Substitutions in a nanobody designed against allophanate hydrolase

The target was a bacterial allophanate hydrolase.

Target sequence: MPEATRESLTQGSWRELQFEPFRDGVMIHWIKRFDGDQPAVALLHYEAGASVPRHRHEGLETILVLTGTQSDESGDYGAGTYIVNAGGKEHSVWSDTGCVVLIQWDRPVTMLEGNEP

Starting nanobody, numbered sequentially rather than by an antibody scheme: EVQLVESGGGLVQPGGSLRLSCAASGFTVSDGIMSWVRQAPGKGLEWIGRIDPKDDTNYNPSLKSLVTISRDNSKNTLYLQMNSLRAEDTATYYCATRFFENGIPVPLYWGQGTTVTVSS

The two are predicted to dock like this:
């Protein structure tokens, strides 16, 4: 039987977790890494002012904003916001304040014009 | 050189109103995403809202009834109008700008801030 992973994330509990570099200004804590075709689940921690260049989602992405505000071209999403990005969506993402989000990807994203700094 | 200078802060009584200004140089305020962010003493950064080049605004839902963002292109200046001020609105207020060019991020620029104190 598959074993479950359990993480306490509310009320600042994510501050006790270990993060590692992911992208410029963005740290990650993997809850479940990509494994073959299985989805990944992680926390992302954006520093204040950080951004991720334009990218395409190759599968479903879901996001829960835990703290701060995350922005894209369509809107600005504060703590408690749940976001669903369908496969095929293209956007840039940034955070003026910094933010921490719980994120799930069905597939890795494809970086578009921002693959080079 | 991109520069942003906030002004208009000061001491105000609860229930009062205040308009903050953000004078920009080195770029045109209508070309970027312009934002207001604040930091209360001992707290993290709180996003207030933004105005984009198309004049579309978006606000933090907890503040949107209390604030209005506007700009005056002839003065190259961004404004934050705040009404019905409360003690919890005591903070340093920053304006910031961000550009995205063909999906490539340009660094976030912001000023040194202006301090608002709401006290009896």
């Amino acid at each position: 039987m598959p074993e479950a992973t359990r993480e306490s994330l509310t009320q600042g509990s994510w501050r006790e977790l270990q993060f590692e570099p992911f992208r410029d200004g963005v740290m990650i804590h993997w809850i479940k890494r990509f494994d073959g075709d299985q989805p990944a689940v992680a926390l992302l921690h954006y520093e204040a002012g950080a951004s991720v260049p334009r990218h395409r989602h190759e599968g479903l992405e879901t996001i829960l904003v835990l703290t701060g505000t995350q922005s894209d071209e369509s809107g600005d999403y504060g703590a408690g916001t749940y976001i669903v990005n369908a496969g095929g969506k293209e956007h840039s993402v940034w955070s003026d304040t910094g933010c921490v989000v719980l994120i799930q990807w069905d597939r890795p994203v494809t970086m578009l014009e921002g693959n080079e700094p | 050189e991109v520069q942003l200078v906030e002004s208009g802060g000061g001491l105000v009584q609860p229930g009062g109103s205040l308009r903050l200004s953000c004078a920009a140089s080195g770029f045109t305020v209508s070309d970027g995403i312009m934002s207001w962010v604040r930091q209360a003493p001992g707290k993290g950064l709180e996003w207030i809202g933004r105005i984009d080049p198309k004049d579309d605004t978006n606000y933090n839902p907890s503040l949107k009834s209390l604030v209005t963002i506007s700009r005056d292109n002839s003065k190259n200046t961004l404004y934050l109008q705040m009404n019905s001020l409360r003690a919890e609105d005591t903070a340093t207020y920053y304006c910031a700008t961000r550009f995205f060019e063909n999906g490539i991020p340009v660094p976030l620029y912001w000023g040194q801030g202006t301090t608002v104190t709401v006290s009896s």

All structures and outcomes here were predicted rather than measured, and real binding may differ.

The first step, V106G in the nanobody's CDR3 loop, was predicted to stabilize the complex relative to the starting design. Neither valine nor glycine kept a steady contact with the target, but after the substitution the neighbouring Pro105 came to rest against target Ser92. Glycine allows backbone angles that a branched valine resists, so it may have helped indirectly by letting the loop settle differently. V106G was carried forward in the best design so far.

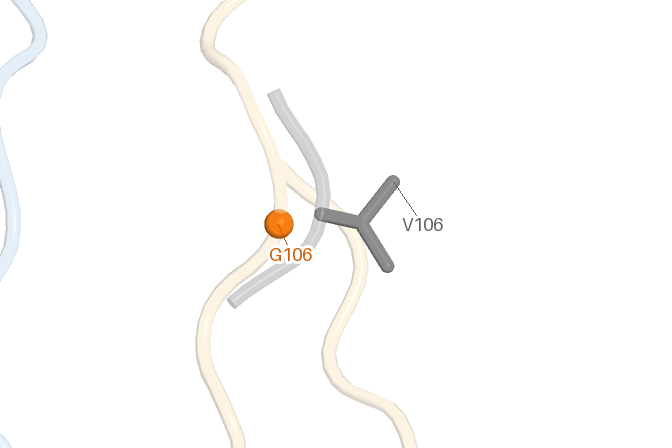
Close-up of V106G, with the old side chain in gray and the new residue in orange; target residues, blue in close-ups, are too distant to be drawn here. These views use one predicted model apiece and draw its polar contacts as dashes; only those that persist from model to model count as bonds in the text.

The second step, R98S in CDR3, was predicted to destabilize the complex greatly compared with the best design so far. Arg98 had formed a salt bridge with target Asp96, lain against target Trp94 and made a hydrogen bond to the backbone of target Gly49. Arginine can do all this at once because it carries a flat, positively charged group on a long arm. Serine has neither the reach nor the charge, and the variant could not be placed on the target with confidence. Arg98 stayed.

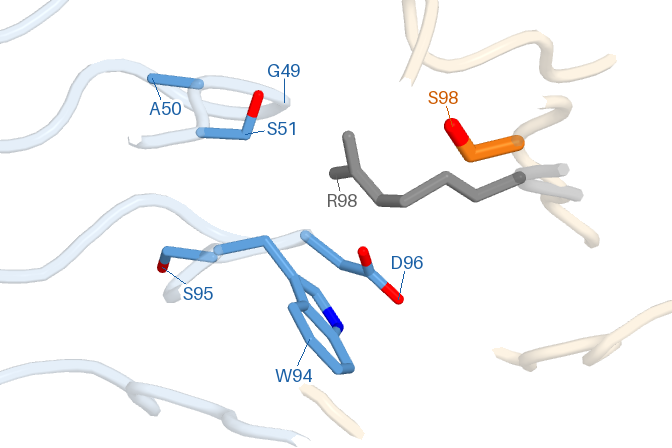
R98S laid onto the earlier design's pose, with target residues including Gly49, Trp94 and Asp96.

In step three, R50N in CDR2 was predicted to be strongly destabilizing. Arg50 had packed against target Asp76 and formed a salt bridge with it. With asparagine, no reliable arrangement of the two proteins emerged. Asparagine can donate hydrogen bonds, but it is short and neutral, and probably could not replace a charged partner for the aspartate. The substitution was dropped.

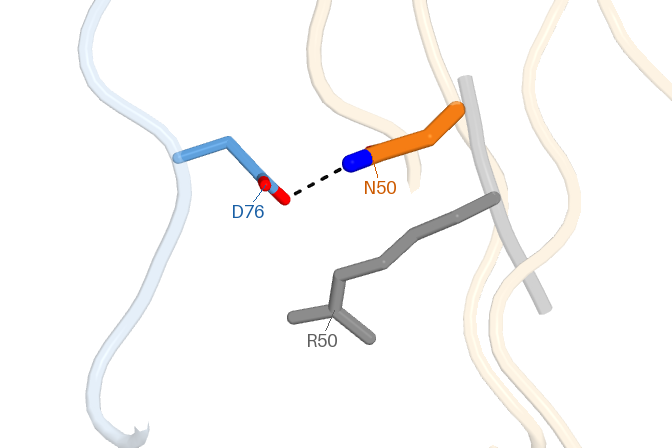
R50N beside target Asp76.

Step four, R98V, brought a large predicted destabilization of the complex. Valine offers a compact hydrophobic surface, but its side chain cannot reproduce the arginine's salt bridge to target Asp96 or its hydrogen bond to target Gly49. The variant's position on the target was too uncertain for new contacts to be read, so this explanation rests on what was removed. The design kept arginine.

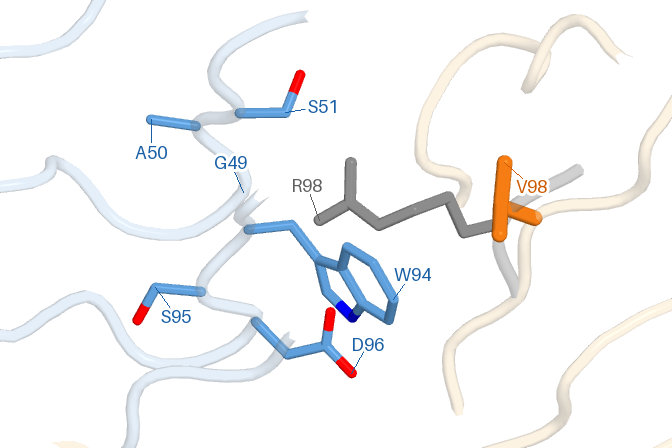
R98V superimposed on the earlier design's pose, near target Gly49 to Ser51 and Trp94 to Asp96.

For S35D in CDR1, the fifth step, the prediction was a much less stable complex. Ser35 had been hydrogen bonded to target Asp96, whereas the aspartate variant had no well-defined binding mode. In the original arrangement, the new carboxylate would have faced the target's own, so repulsion between like charges is a plausible cause, as is crowding by a larger side chain. Ser35 was retained.

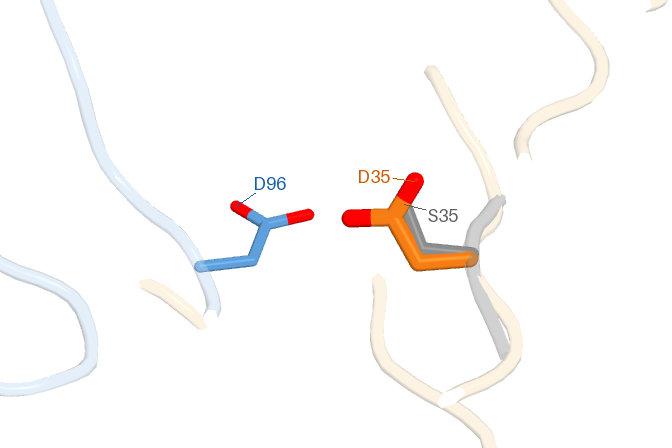
S35D laid onto the earlier design's pose, with target Asp96.

Step six introduced L108F in CDR3, which was expected to destabilize the complex severely. Leu108 had nestled against target Gly49 and Asp96, residues that the nanobody's Arg98 also engaged. The phenylalanine variant gave no trustworthy placement. Both side chains are hydrophobic, so the likely difficulty was fitting a larger, rigid ring into a space that suited leucine. It was not adopted.

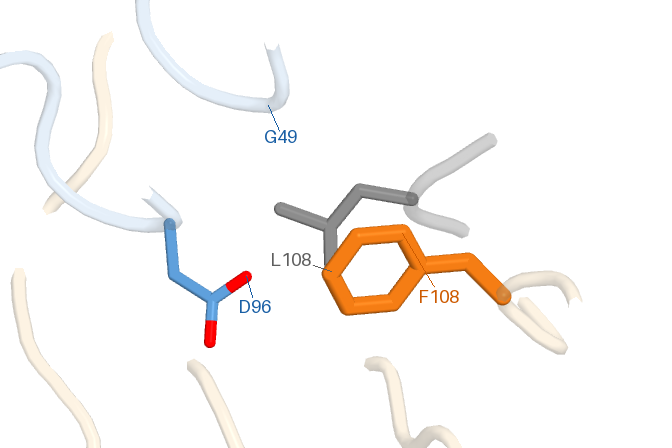
L108F with target Gly49 and Asp96.

The seventh step, F100Y in CDR3, was predicted to destabilize the complex by a wide margin. The ring of Phe100 had rested on target Trp94, and with tyrosine the nanobody's position became uncertain. Tyrosine differs only by a hydroxyl at the tip of the ring. That group needs room and is costly to bury without a hydrogen bonding partner, although the contacts did not show whether either problem applied. Phe100 remained.

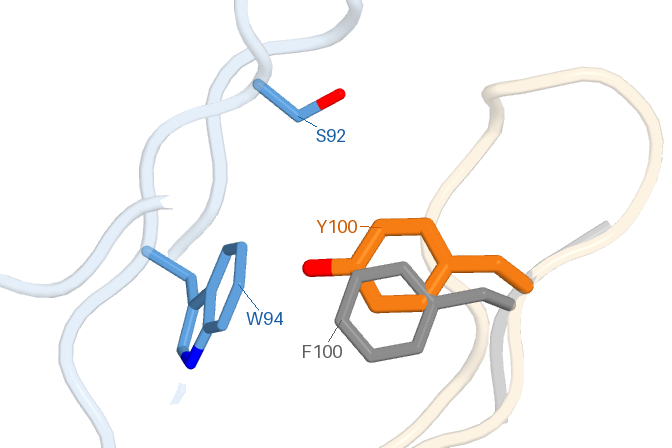
F100Y with target Ser92 and Trp94.

At step eight, L108I was predicted to destabilize the complex. Isoleucine lay against target Gly49 and Asp96 just as leucine had, so the contacts alone did not explain the loss. The two residues are the same size, but isoleucine branches closer to the backbone, which may have made for a poorer fit. The best design so far still carried only V106G.

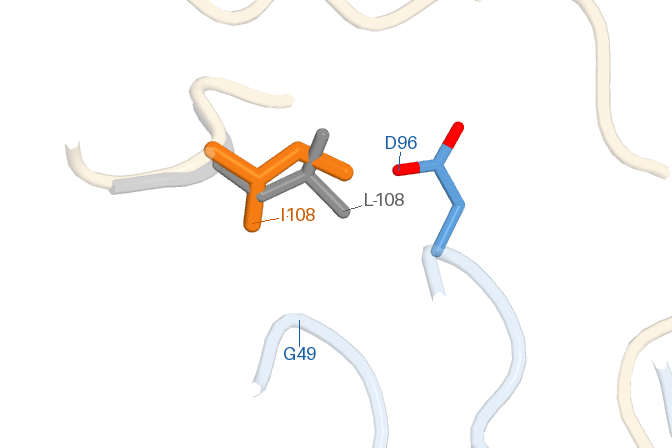
L108I next to target Gly49 and Asp96.

Step nine, I104N in CDR3, was predicted to stabilize the complex greatly. Ile104 had made no lasting contact with the target, whereas Asn104 packed against target Pro53 and formed a hydrogen bond to the backbone of target Arg54. These target residues lie in a loop, where backbone groups are often left free to pair with a partner. A small amide can take up such a group and a hydrocarbon side chain cannot, which probably accounted for the gain. I104N joined V106G in the best design so far.

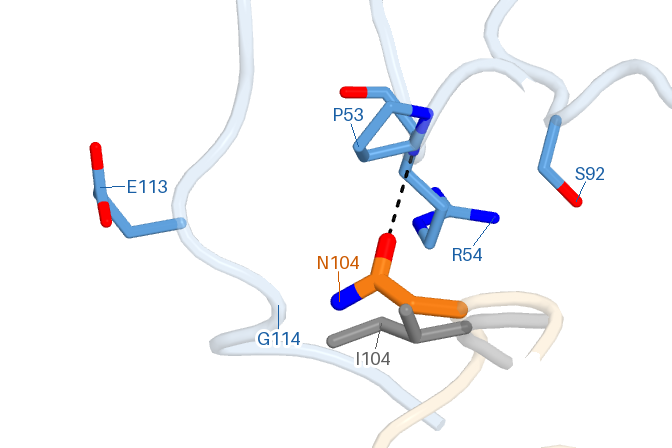
I104N with target Pro53, Arg54, Ser92, Glu113 and Gly114.

A less stable complex was predicted for L108A, the tenth step. Where leucine had packed against target Gly49 and Asp96, alanine only grazed Gly49. Trimming the side chain to a methyl group presumably left space unfilled. Taken with the phenylalanine and isoleucine variants, this suggested that both size and shape mattered here, and Leu108 was kept.

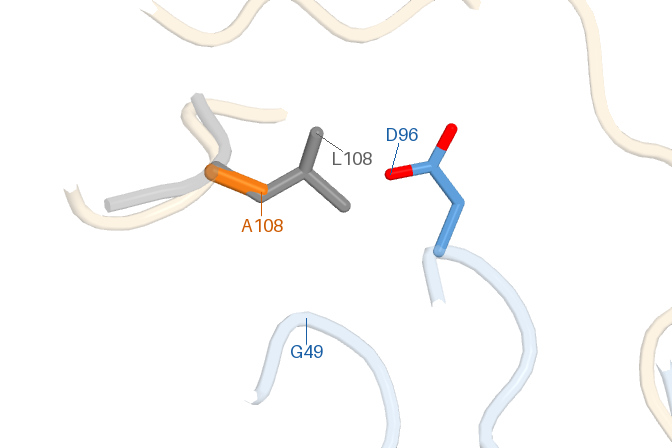
L108A with target Gly49 and Asp96.

In step eleven, R98W was predicted to destabilize the complex sharply. The arginine's contacts with target Gly49, Trp94 and Asp96 gave way to a model with no dependable binding position. Tryptophan is large and could in principle stack on another aromatic ring, but it is rigid and uncharged. Bulk alone therefore seemed unable to stand in for Arg98, which stayed.

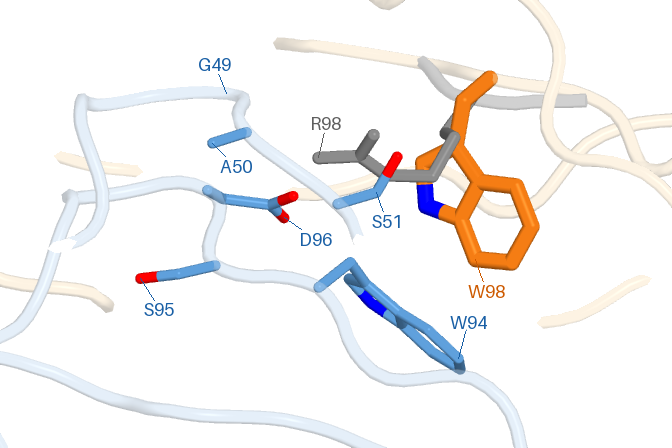
R98W placed on the earlier design's pose, with target residues including Gly49, Trp94 and Asp96.

The twelfth step, N104W, led to a large predicted destabilization. Tryptophan still touched target Pro53 and also reached target Glu113 and Gly114, but the hydrogen bond to the backbone of target Arg54 was gone. Both isoleucine and tryptophan lacked that bond and both fared far worse than asparagine, suggesting that a well-placed polar contact was worth more here than broader packing. Asn104 was retained.

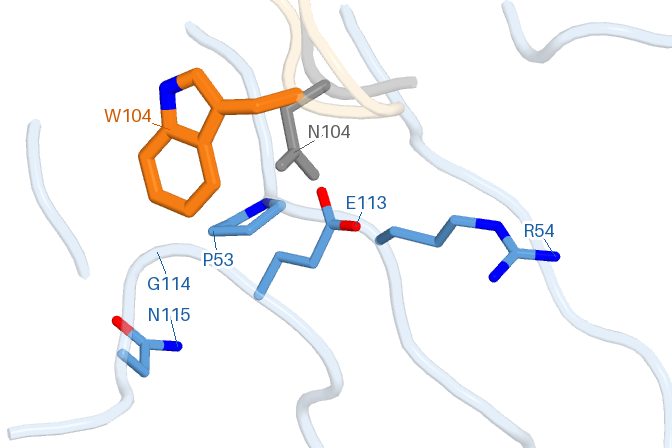
N104W with target Pro53, Arg54 and Glu113 to Asn115.

With R50Y, step thirteen, the complex was expected to be heavily destabilized. The substitution removed the salt bridge to target Asp76, and the variant found no convincing position on the target. Tyrosine reaches farther than asparagine and can also donate a hydrogen bond, yet both fared badly. Their shared lack of positive charge was the simplest explanation, and Arg50 stayed.

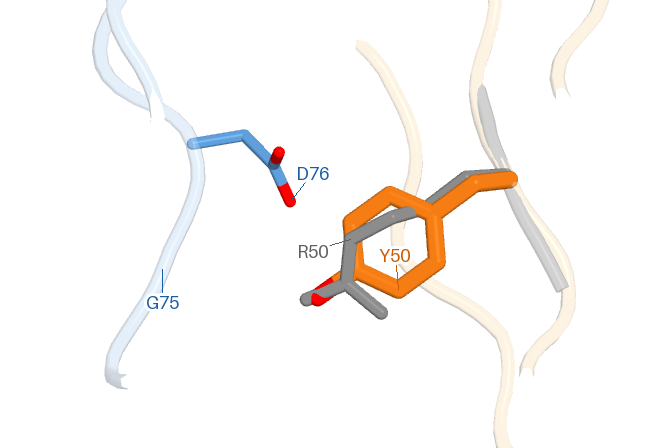
R50Y laid onto the earlier design's pose, with target Gly75 and Asp76.

Step fourteen, N102G in CDR3, was predicted to leave the stability of the complex about unchanged. Asn102 had only brushed target Arg54, Glu116 and Pro117, and glycine kept a faint contact with Arg54. Nearby, the nanobody's Asn104 gained a hydrogen bond to target Glu113, with no evident net benefit. The side chain at 102 appeared to contribute little, or its loss was offset by the new bond. The substitution was not carried forward.

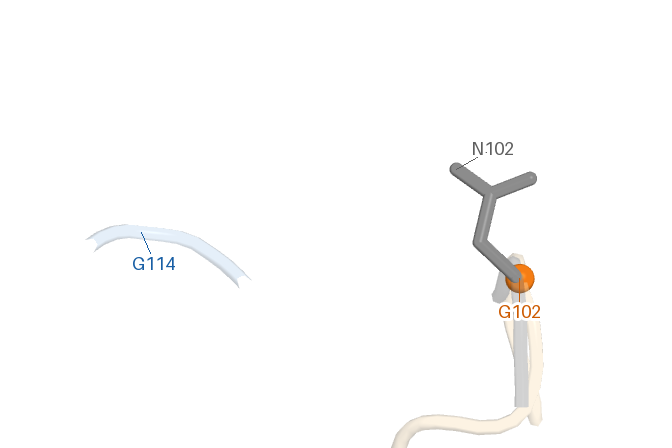
N102G with target Gly114.

In step fifteen, S35N was predicted to destabilize the complex strongly. Asparagine formed a hydrogen bond to target Asp96 as serine had, so the contacts gave no clear cause. Because neutral asparagine and charged aspartate both did badly, repulsion could not be the whole story at this position. Both are larger than serine, and limited room would fit both results. Ser35 was left in place.

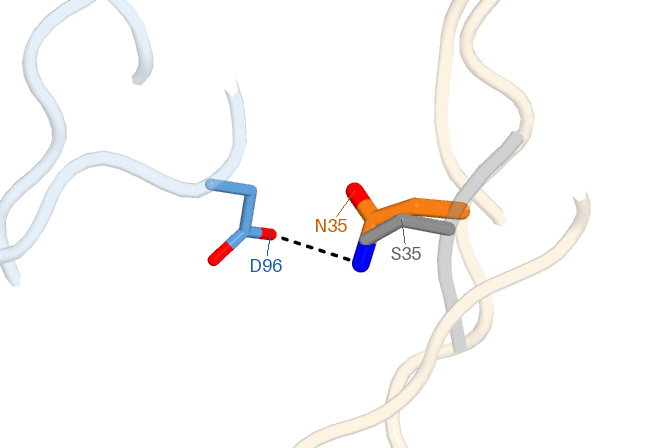
S35N beside target Asp96.

Step sixteen, R98L, was computed to make the complex far less stable. Leucine might mimic the hydrocarbon part of arginine against target Trp94, but its side chain offers nothing polar to target Asp96 or the Gly49 backbone, and the variant could not be positioned reliably. Small, branched and aromatic replacements had all fared poorly, pointing to a need for arginine's combination of length, charge and hydrogen bonding. Arg98 was kept.

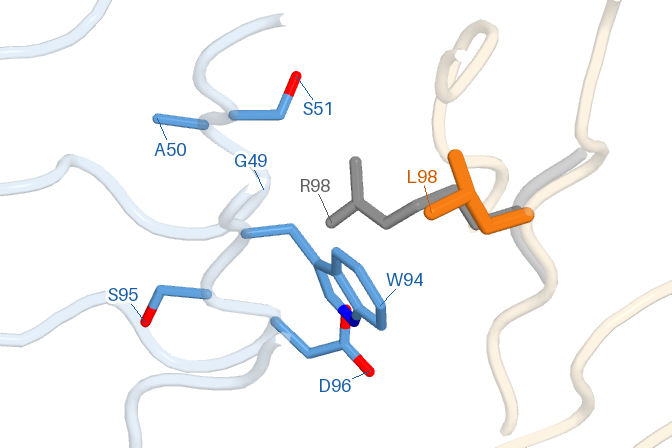
R98L superimposed on the earlier design's pose, with target residues including Gly49, Trp94 and Asp96.

The best design of the series carried V106G and I104N, and was predicted to form a far more stable complex than the starting nanobody, with a confidently modelled interface.

Its sequence: EVQLVESGGGLVQPGGSLRLSCAASGFTVSDGIMSWVRQAPGKGLEWIGRIDPKDDTNYNPSLKSLVTISRDNSKNTLYLQMNSLRAEDTATYYCATRFFENGNPGPLYWGQGTTVTVSS

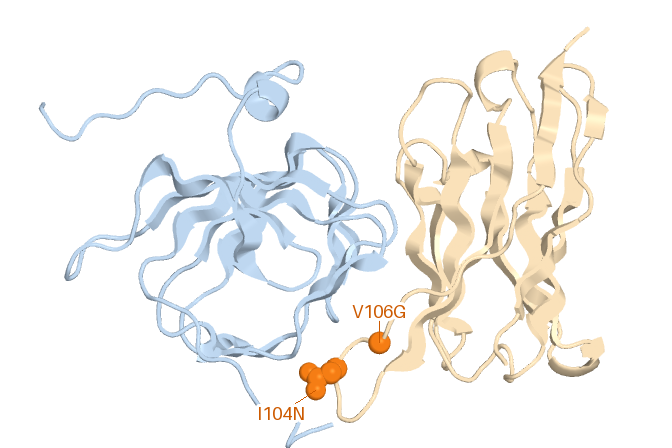
The whole final complex, with the target in pale blue, the nanobody in pale orange and the V106G and I104N substitutions as orange spheres.

Overall, the predictions favored a binder that met the target's Asp76 and Asp96 with long, positively charged side chains. Arg50 paired with target Asp76, while Arg98 paired with target Asp96 and also engaged target Trp94 and the Gly49 backbone. Around these, the predictions favored a close fit: a small serine at 35 to hydrogen bond with target Asp96, leucine at 108 against target Gly49 and Asp96, and an unsubstituted phenylalanine ring at 100 against target Trp94. In CDR3 they also preferred asparagine at 104, for the target backbone at Arg54, and glycine over valine at 106, beside a Pro105 that lay against target Ser51, Ser92 and Trp94.

Other nanobody residues completed the modelled interface but were never varied, so their preferences remained unknown. Val37, Leu45 and Trp47 in the framework gathered around target Thr97, with Trp47 also touching target Thr69 and Asp76. Asn58 hydrogen bonded to target Asp76, and Trp110 rested on target Asp96.

The predictions argued against neutral replacements for either arginine, a larger or acidic residue at 35, an added hydroxyl at 100, a change of size or branching at 108, and a bulky hydrophobic side chain at 104.